The target is a MoaD/ThiS family protein from a Euryarchaeota archaeon: MGMNKLKFTLKLFASFREAFGNSSVEYEMPEGSTAGDLVEEVLTTFPSLERFRGHVVVTINKQSVSPEIKVEEGDEVSILPPVSGG

The starting design is a 91-residue minibinder: EKSIKEIADELFDSLMDLLYGRGDGGYPKTVEEVVKTKKYKKILKKYRKHFKKDEDALEKVLVDFLKDFFKNGGNFTDIFNKLFKKLKAIQ

Structure prediction before any mutation:
Amino acid sequence: MGMNKLKFTLKLFASFREAFGNSSVEYEMPEGSTAGDLVEEVLTTFPSLERFRGHVVVTINKQSVSPEIKVEEGDEVSILPPVSGG
Amino acid sequence: EKSIKEIADELFDSLMDLLYGRGDGGYPKTVEEVVKTKKYKKILKKYRKHFKKDEDALEKVLVDFLKDFFKNGGNFTDIFNKLFKKLKAIQ
Repeated sequence: MGMNKLKFTLKLFASFREAFGNSSVEYEMPEGSTAGDLVEEVLTTFPSLERFRGHVVVTINKQSVSPEIKVEEGDEVSILPPVSGG
Repeated sequence: EKSIKEIADELFDSLMDLLYGRGDGGYPKTVEEVVKTKKYKKILKKYRKHFKKDEDALEKVLVDFLKDFFKNGGNFTDIFNKLFKKLKAIQ
């Protein structure tokens, strides 16, 4: 199973928390994976979340990041749905 | 005991859980609604002991955070850094 894998904490909120069944999970991806790769994998895995495509915010260590930003070993990553507004 | 950075991290996480924890992304939907919740009041009560110089100082910081959150749609880069700076200023 070996290959270079990253492990990081994935924090989950709202519909993402419902889909995963947890507020936080340890997540693994190949070394070199990006925030965009993570989003694609999650939305593909959980069709109920597809409606959020193009509208999620990814944070790494409490900073929002663009999709091309790489995840690193031990990062704290969140996927946040859009805020519904007032 | 705790550094201001650790307090800011914990406080930020607690606020995010409050704002996103119900599954619909919008309950509560305004700053006024948030500050009336039991969860917000618990957060304020838990952390105000670290900022005893001015009893209202922490709440002013939290209200500013909430205003920024709703104005910016949850953009965390500026919002966390602003929270951290303001907490440093009132510690």

The target's site combines a nonpolar patch (F13, V57, L80, P81, V83) with charged residues (K11, R17, K62, E76). The binder meets it mainly through helices 1 and 5. All structures and binding effects here are computed, and none has been tested experimentally. Each round mutates the reference, the best binder so far.

## Round 1

The mutations are M to L at position 16, G to T at 21, D to V at 24 and F to L at 76. Predicted binding is improved, and all four enter the reference.

Binder L16 still lies against target F13, while the smaller L76 leaves target V57 and only grazes target T59, K62 and L80. The binder shifts, and its T77 gains a hydrogen bond to the target K62 backbone. No single mutation can be credited.

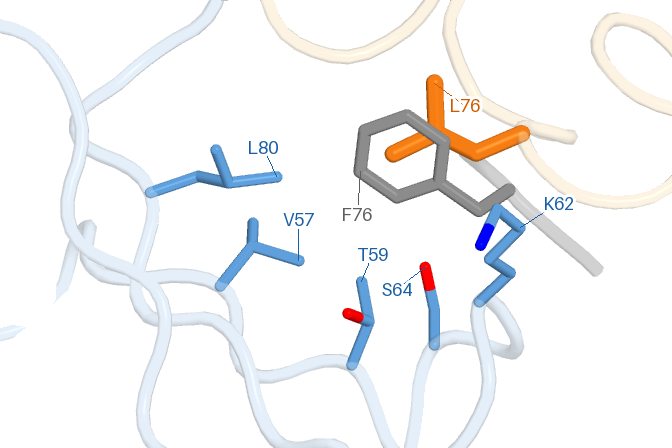
F to L at binder position 76 near target V57, T59, K62 and L80, with the old side chain gray, the new one orange and target residues blue. Only one of the repeated predictions is pictured each time, with dashes for its possible hydrogen bonds; only those that persist from model to model count as bonds in the text.

## Round 2

Changing L to M at position 16, L to F at 19, Y to K at 20 and P to E at 28 greatly reduces predicted binding.

The variant cannot be placed reliably. Binder Y20 covered target L80 through V83, a nonpolar stretch that probably suits lysine poorly.

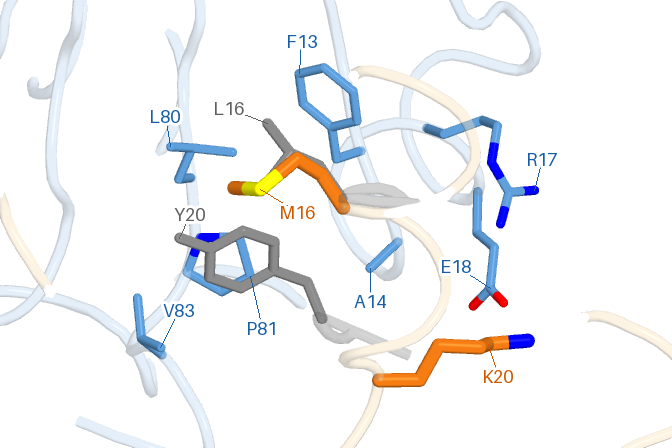
Y to K at 20 and L to M at 16, overlaid on the earlier pose near target F13, L80 and V83.

## Round 3

This round makes Y to F at position 20, V to K at 63, G to Y at 74 and T to A at 77. Predicted binding improves, so all four are kept.

Binder F20 reaches target F13 as well as L80, P81 and V83. Where glycine offered almost nothing, binder Y74 rests on target V57, L80 and P82 and hydrogen-bonds to target S64 and the P81 and V83 backbones. Binder A77 retains a backbone hydrogen bond with target K62. The added aromatic surface plausibly outweighs a lost salt bridge from binder D9 to that lysine.

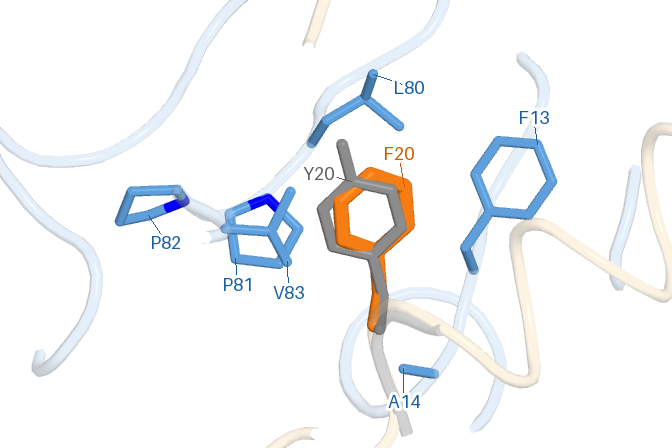
Y to F at 20, beside target F13, L80, P81 and V83.

## Round 4

With D to S at position 13, L to Y at 19, F to H at 69 and L to E at 76, predicted binding is sharply reduced.

No dependable complex emerges. Serine cannot replace binder D13's salt bridge to target K11, and binder F69 and L76, which touched target V83 and K62 respectively, both become polar. Any of these could contribute.

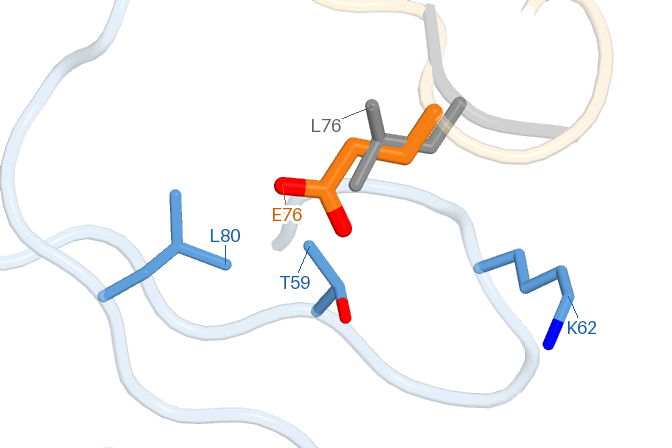
L to E at 76, near target T59, K62 and L80.

## Round 5

Here the mutations are D to E at position 13, Y to E at 27, F to R at 70 and A to L at 77. Predicted binding is reduced.

Binder E13 still pairs with target K11, but leaves target F13 and approaches target E76, which may repel it. Binder L77 adds contact with target Q63, without rescuing the set.

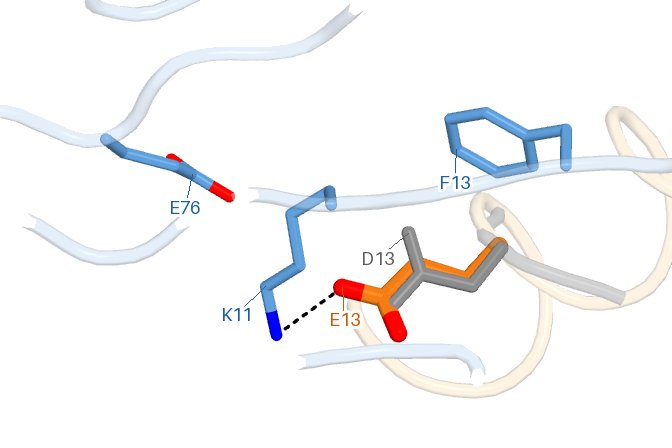
D to E at 13, with target K11, F13 and E76.

## Round 6

D to E at position 9, F to M at 65 and G to P at 73 together improve predicted binding and are carried forward.

Binder D9 had no lasting contact. The longer E9 forms salt bridges with target K11 and K62, apparently offsetting its closeness to target E76. Binder P73 adds contact with target V83, while M65 stays off the interface.

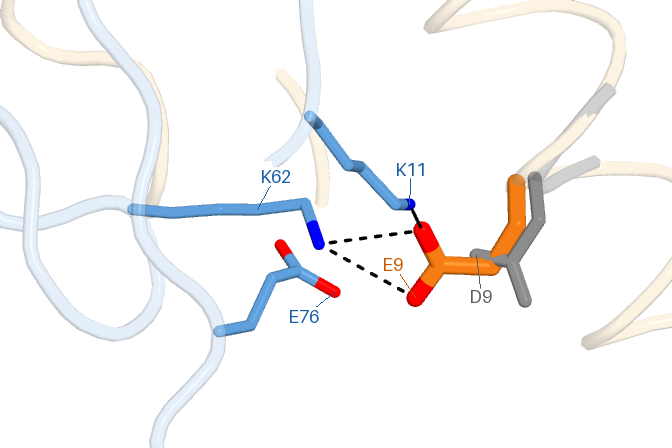
D to E at 9, among target K11, K62 and E76.

## Round 7

The pair D to A at position 17 and L to Y at 19 reduces predicted binding.

Binder D17 formed a salt bridge with target R17 and a hydrogen bond to the target A14 backbone. Alanine loses both, and binder Y27 loses its hold on target P82 and V83. Nonpolar contacts from binder A17 to target F13 and binder Y19 to target V83 seem insufficient compensation.

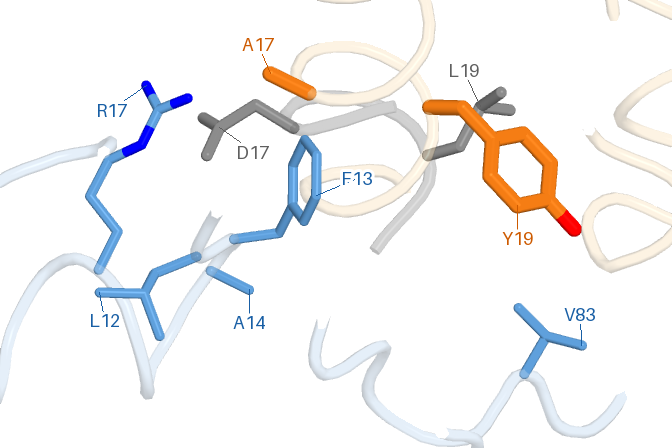
D to A at 17 and L to Y at 19, near target F13, A14, R17 and V83.

## Round 8

Next come D to T at position 17, L to R at 19, F to N at 20 and F to A at 80. Predicted binding falls steeply.

The binder's placement becomes uncertain. Likely costs include losing the charge that paired with target R17 and the rings that covered target V83 and K62.

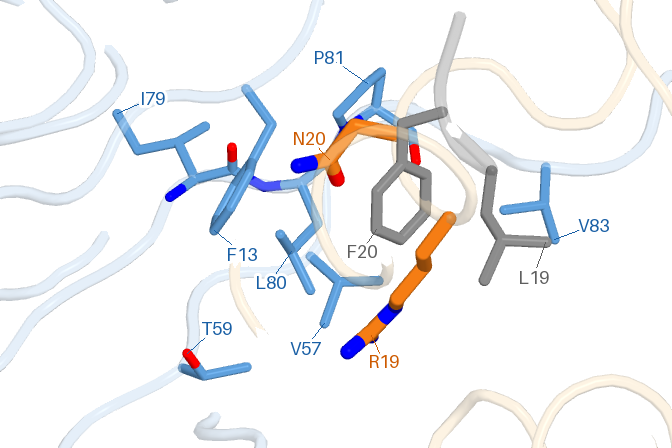
F to N at 20 and L to R at 19, overlaid on the earlier pose near target F13, L80 and V83.

## Round 9

After E to I at position 9, L to I at 16, F to V at 20 and L to N at 76, predicted binding is much reduced.

The model finds no convincing arrangement. Isoleucine cannot pair with the target's lysines, and valine probably cannot span target L80, P81 and V83 as binder F20 did.

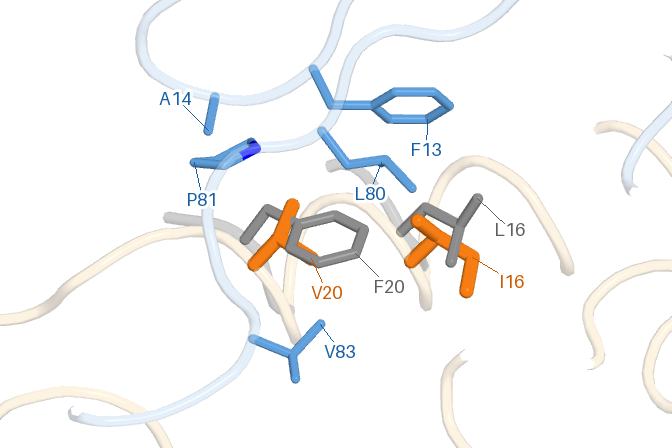
F to V at 20 and L to I at 16, by target F13, L80 and V83.

## Round 10

The mutations F to L at position 12, D to P at 17 and Y to A at 27 strongly reduce predicted binding.

Again there is no trustworthy complex. Proline removes the partner for target R17 and may distort helix 1, while alanine strips away the ring that lay on target V83.

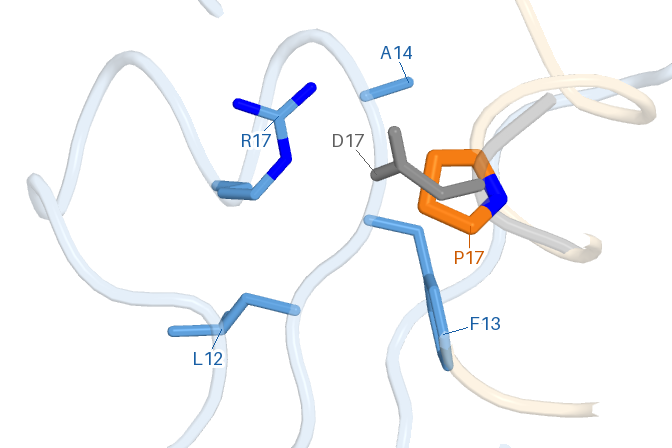
D to P at 17, overlaid on the earlier pose near target F13, A14 and R17.

## Round 11

This variant has F to I at position 12, L to F at 16, Y to F at 27 and F to Y at 80. Predicted binding is heavily reduced.

Binder I12 loses contact with target K62. Binder F27 lacks tyrosine's hydrogen bond to the target P82 backbone and slips off target V83, suggesting that the hydroxyl holds the ring in place. Binder R22 gains contacts, including a salt bridge to target E18, but these do not recover the loss.

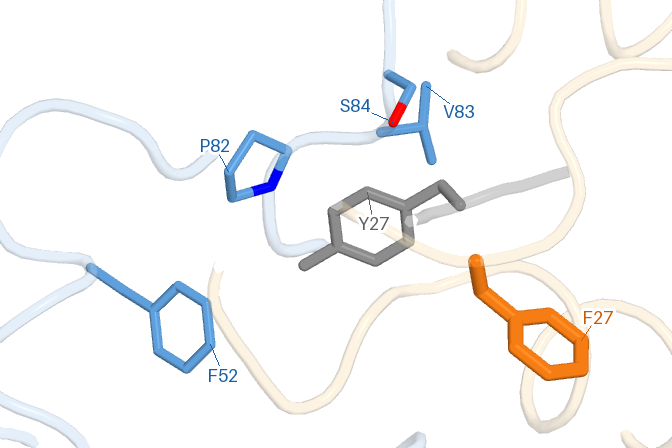
Y to F at 27, near target P82, V83 and S84.

## Round 12

Mutating F to E at position 12, L to S at 16 and F to I at 20 leaves predicted binding far weaker.

No binding geometry is well supported. These three binder positions lay against target K62, F13 and L80 respectively, so smaller or polar replacements probably erode helix 1's contact face.

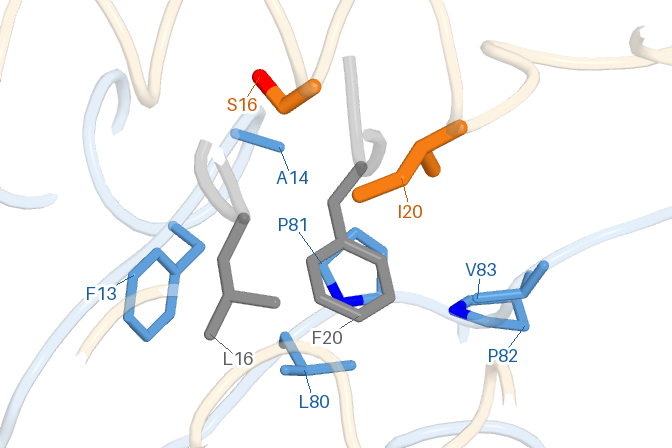
F to I at 20 and L to S at 16, near target F13, L80 and V83.

## Round 13

With L to V at position 66 and F to E at 84, predicted binding is improved, and both join the reference.

Neither position touches the target consistently, before or after, so the contacts do not explain the gain.

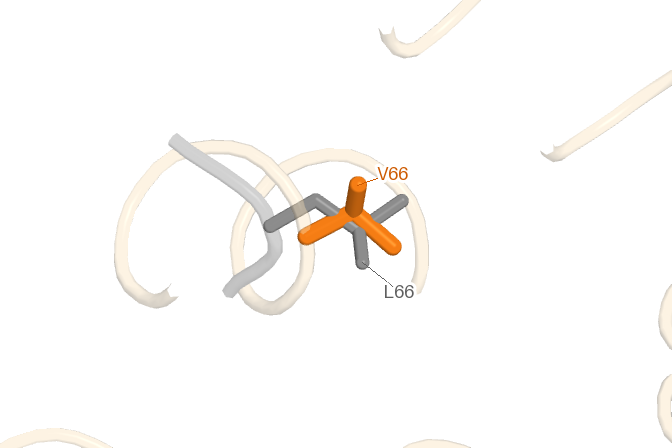
L to V at 66, with no target residue near enough to draw.

## Round 14

The changes are D to K at position 13, T to V at 21, R to N at 22 and Y to M at 27. Predicted binding is greatly reduced.

The complex is too uncertain to read. Lysine likely turns attraction to target K11 into repulsion, and methionine lacks binder Y27's hydroxyl.

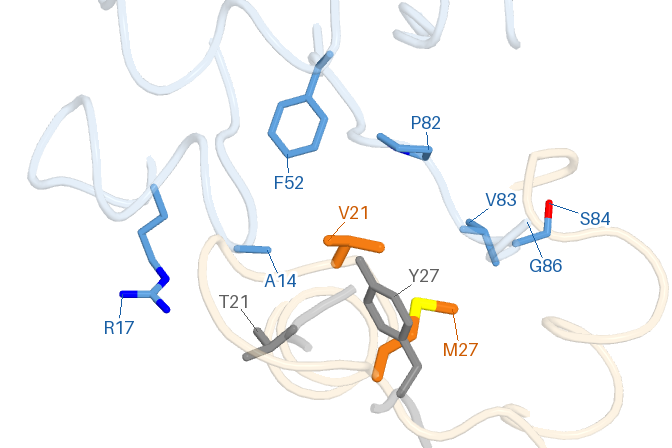
Y to M at 27 and T to V at 21, near target A14, R17, P82 and V83.

## Round 15

K to L at position 29 and E to R at 55 leave predicted binding essentially unchanged, and the reference stays.

Both lie off the interface. Nearby, binder P28 gains contact with target S84 as binder Y27 withdraws from target V83 and S84.

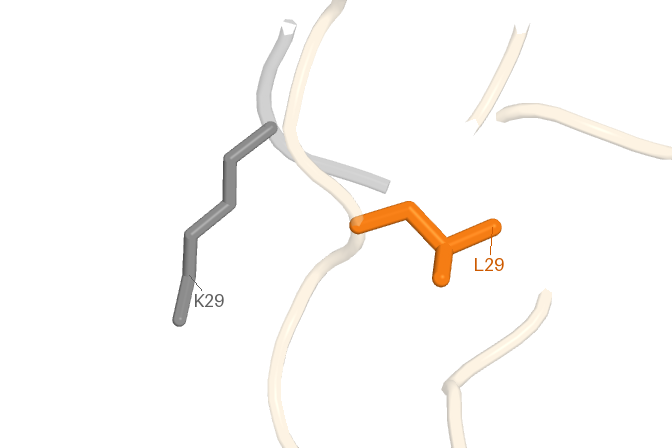
K to L at 29, with no target residue within drawing range.

## Round 16

Introducing F to L at position 12, Y to R at 27 and Y to W at 74 reduces predicted binding.

Binder L12 and R27 preserve most of the old contacts. Binder W74 still meets target V57 and adds V83, but loses target L80 and the hydrogen bonds to target S64 and P81, suggesting that tyrosine fits better.

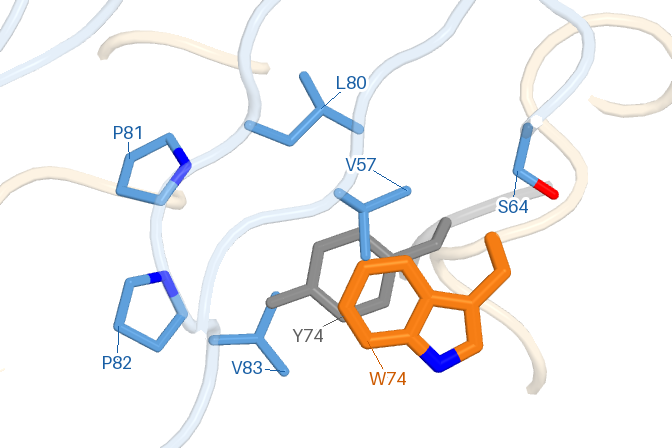
Y to W at 74, among target V57, S64, L80, P81 and V83.

## Round 17

The mutations are D to N at position 13, F to L at 20, A to G at 77 and F to L at 80. Predicted binding is much reduced.

Binder N13 and E9 both lose their salt bridges to target K11, and binder G77 keeps only its backbone bond to target K62. Both leucines retain the old partners, though probably with less covered surface.

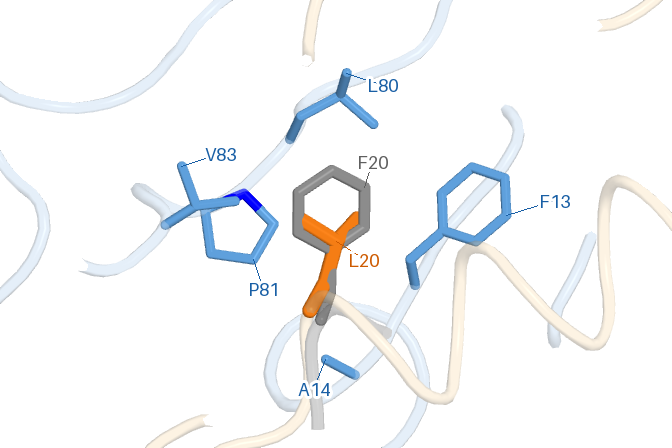
F to L at 20, against target F13, L80, P81 and V83.

## What the target wants

The best design comes from round 13, with predicted binding greatly improved over the start and a confidently modeled interface: EKSIKEIAEELFDSLLDLLFTRGVGGYPKTVEEVVKTKKYKKILKKYRKHFKKDEDALEKVLKDMVKDFFKNPYNLADIFNKLEKKLKAIQ

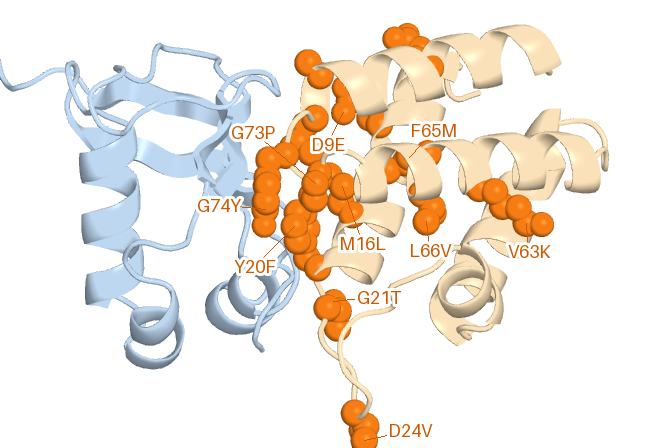
The final complex, with target pale blue, binder pale orange and side chains changed from the start as orange spheres.

Because mutations came in groups, individual roles are inferences. The predictions favor nonpolar cover for target F13 and L80 through V83, supplied by binder L16, F20 and F69. They also favor tyrosines at binder positions 27 and 74, which combine ring contact with hydrogen bonds to the target backbone.

Around that patch, the preferred binder residues are acidic: E9 for target K11 and K62, D13 for target K11, and D17 for target R17. Binder F12, L76, A77 and F80 surround target K62, with A77 adding a backbone hydrogen bond.

The predictions disfavor neutralizing or reversing those acids, lengthening binder D13 toward target E76, putting proline into helix 1, replacing either tyrosine, using a nonaromatic residue at binder position 20, or making binder positions 16 and 76 polar.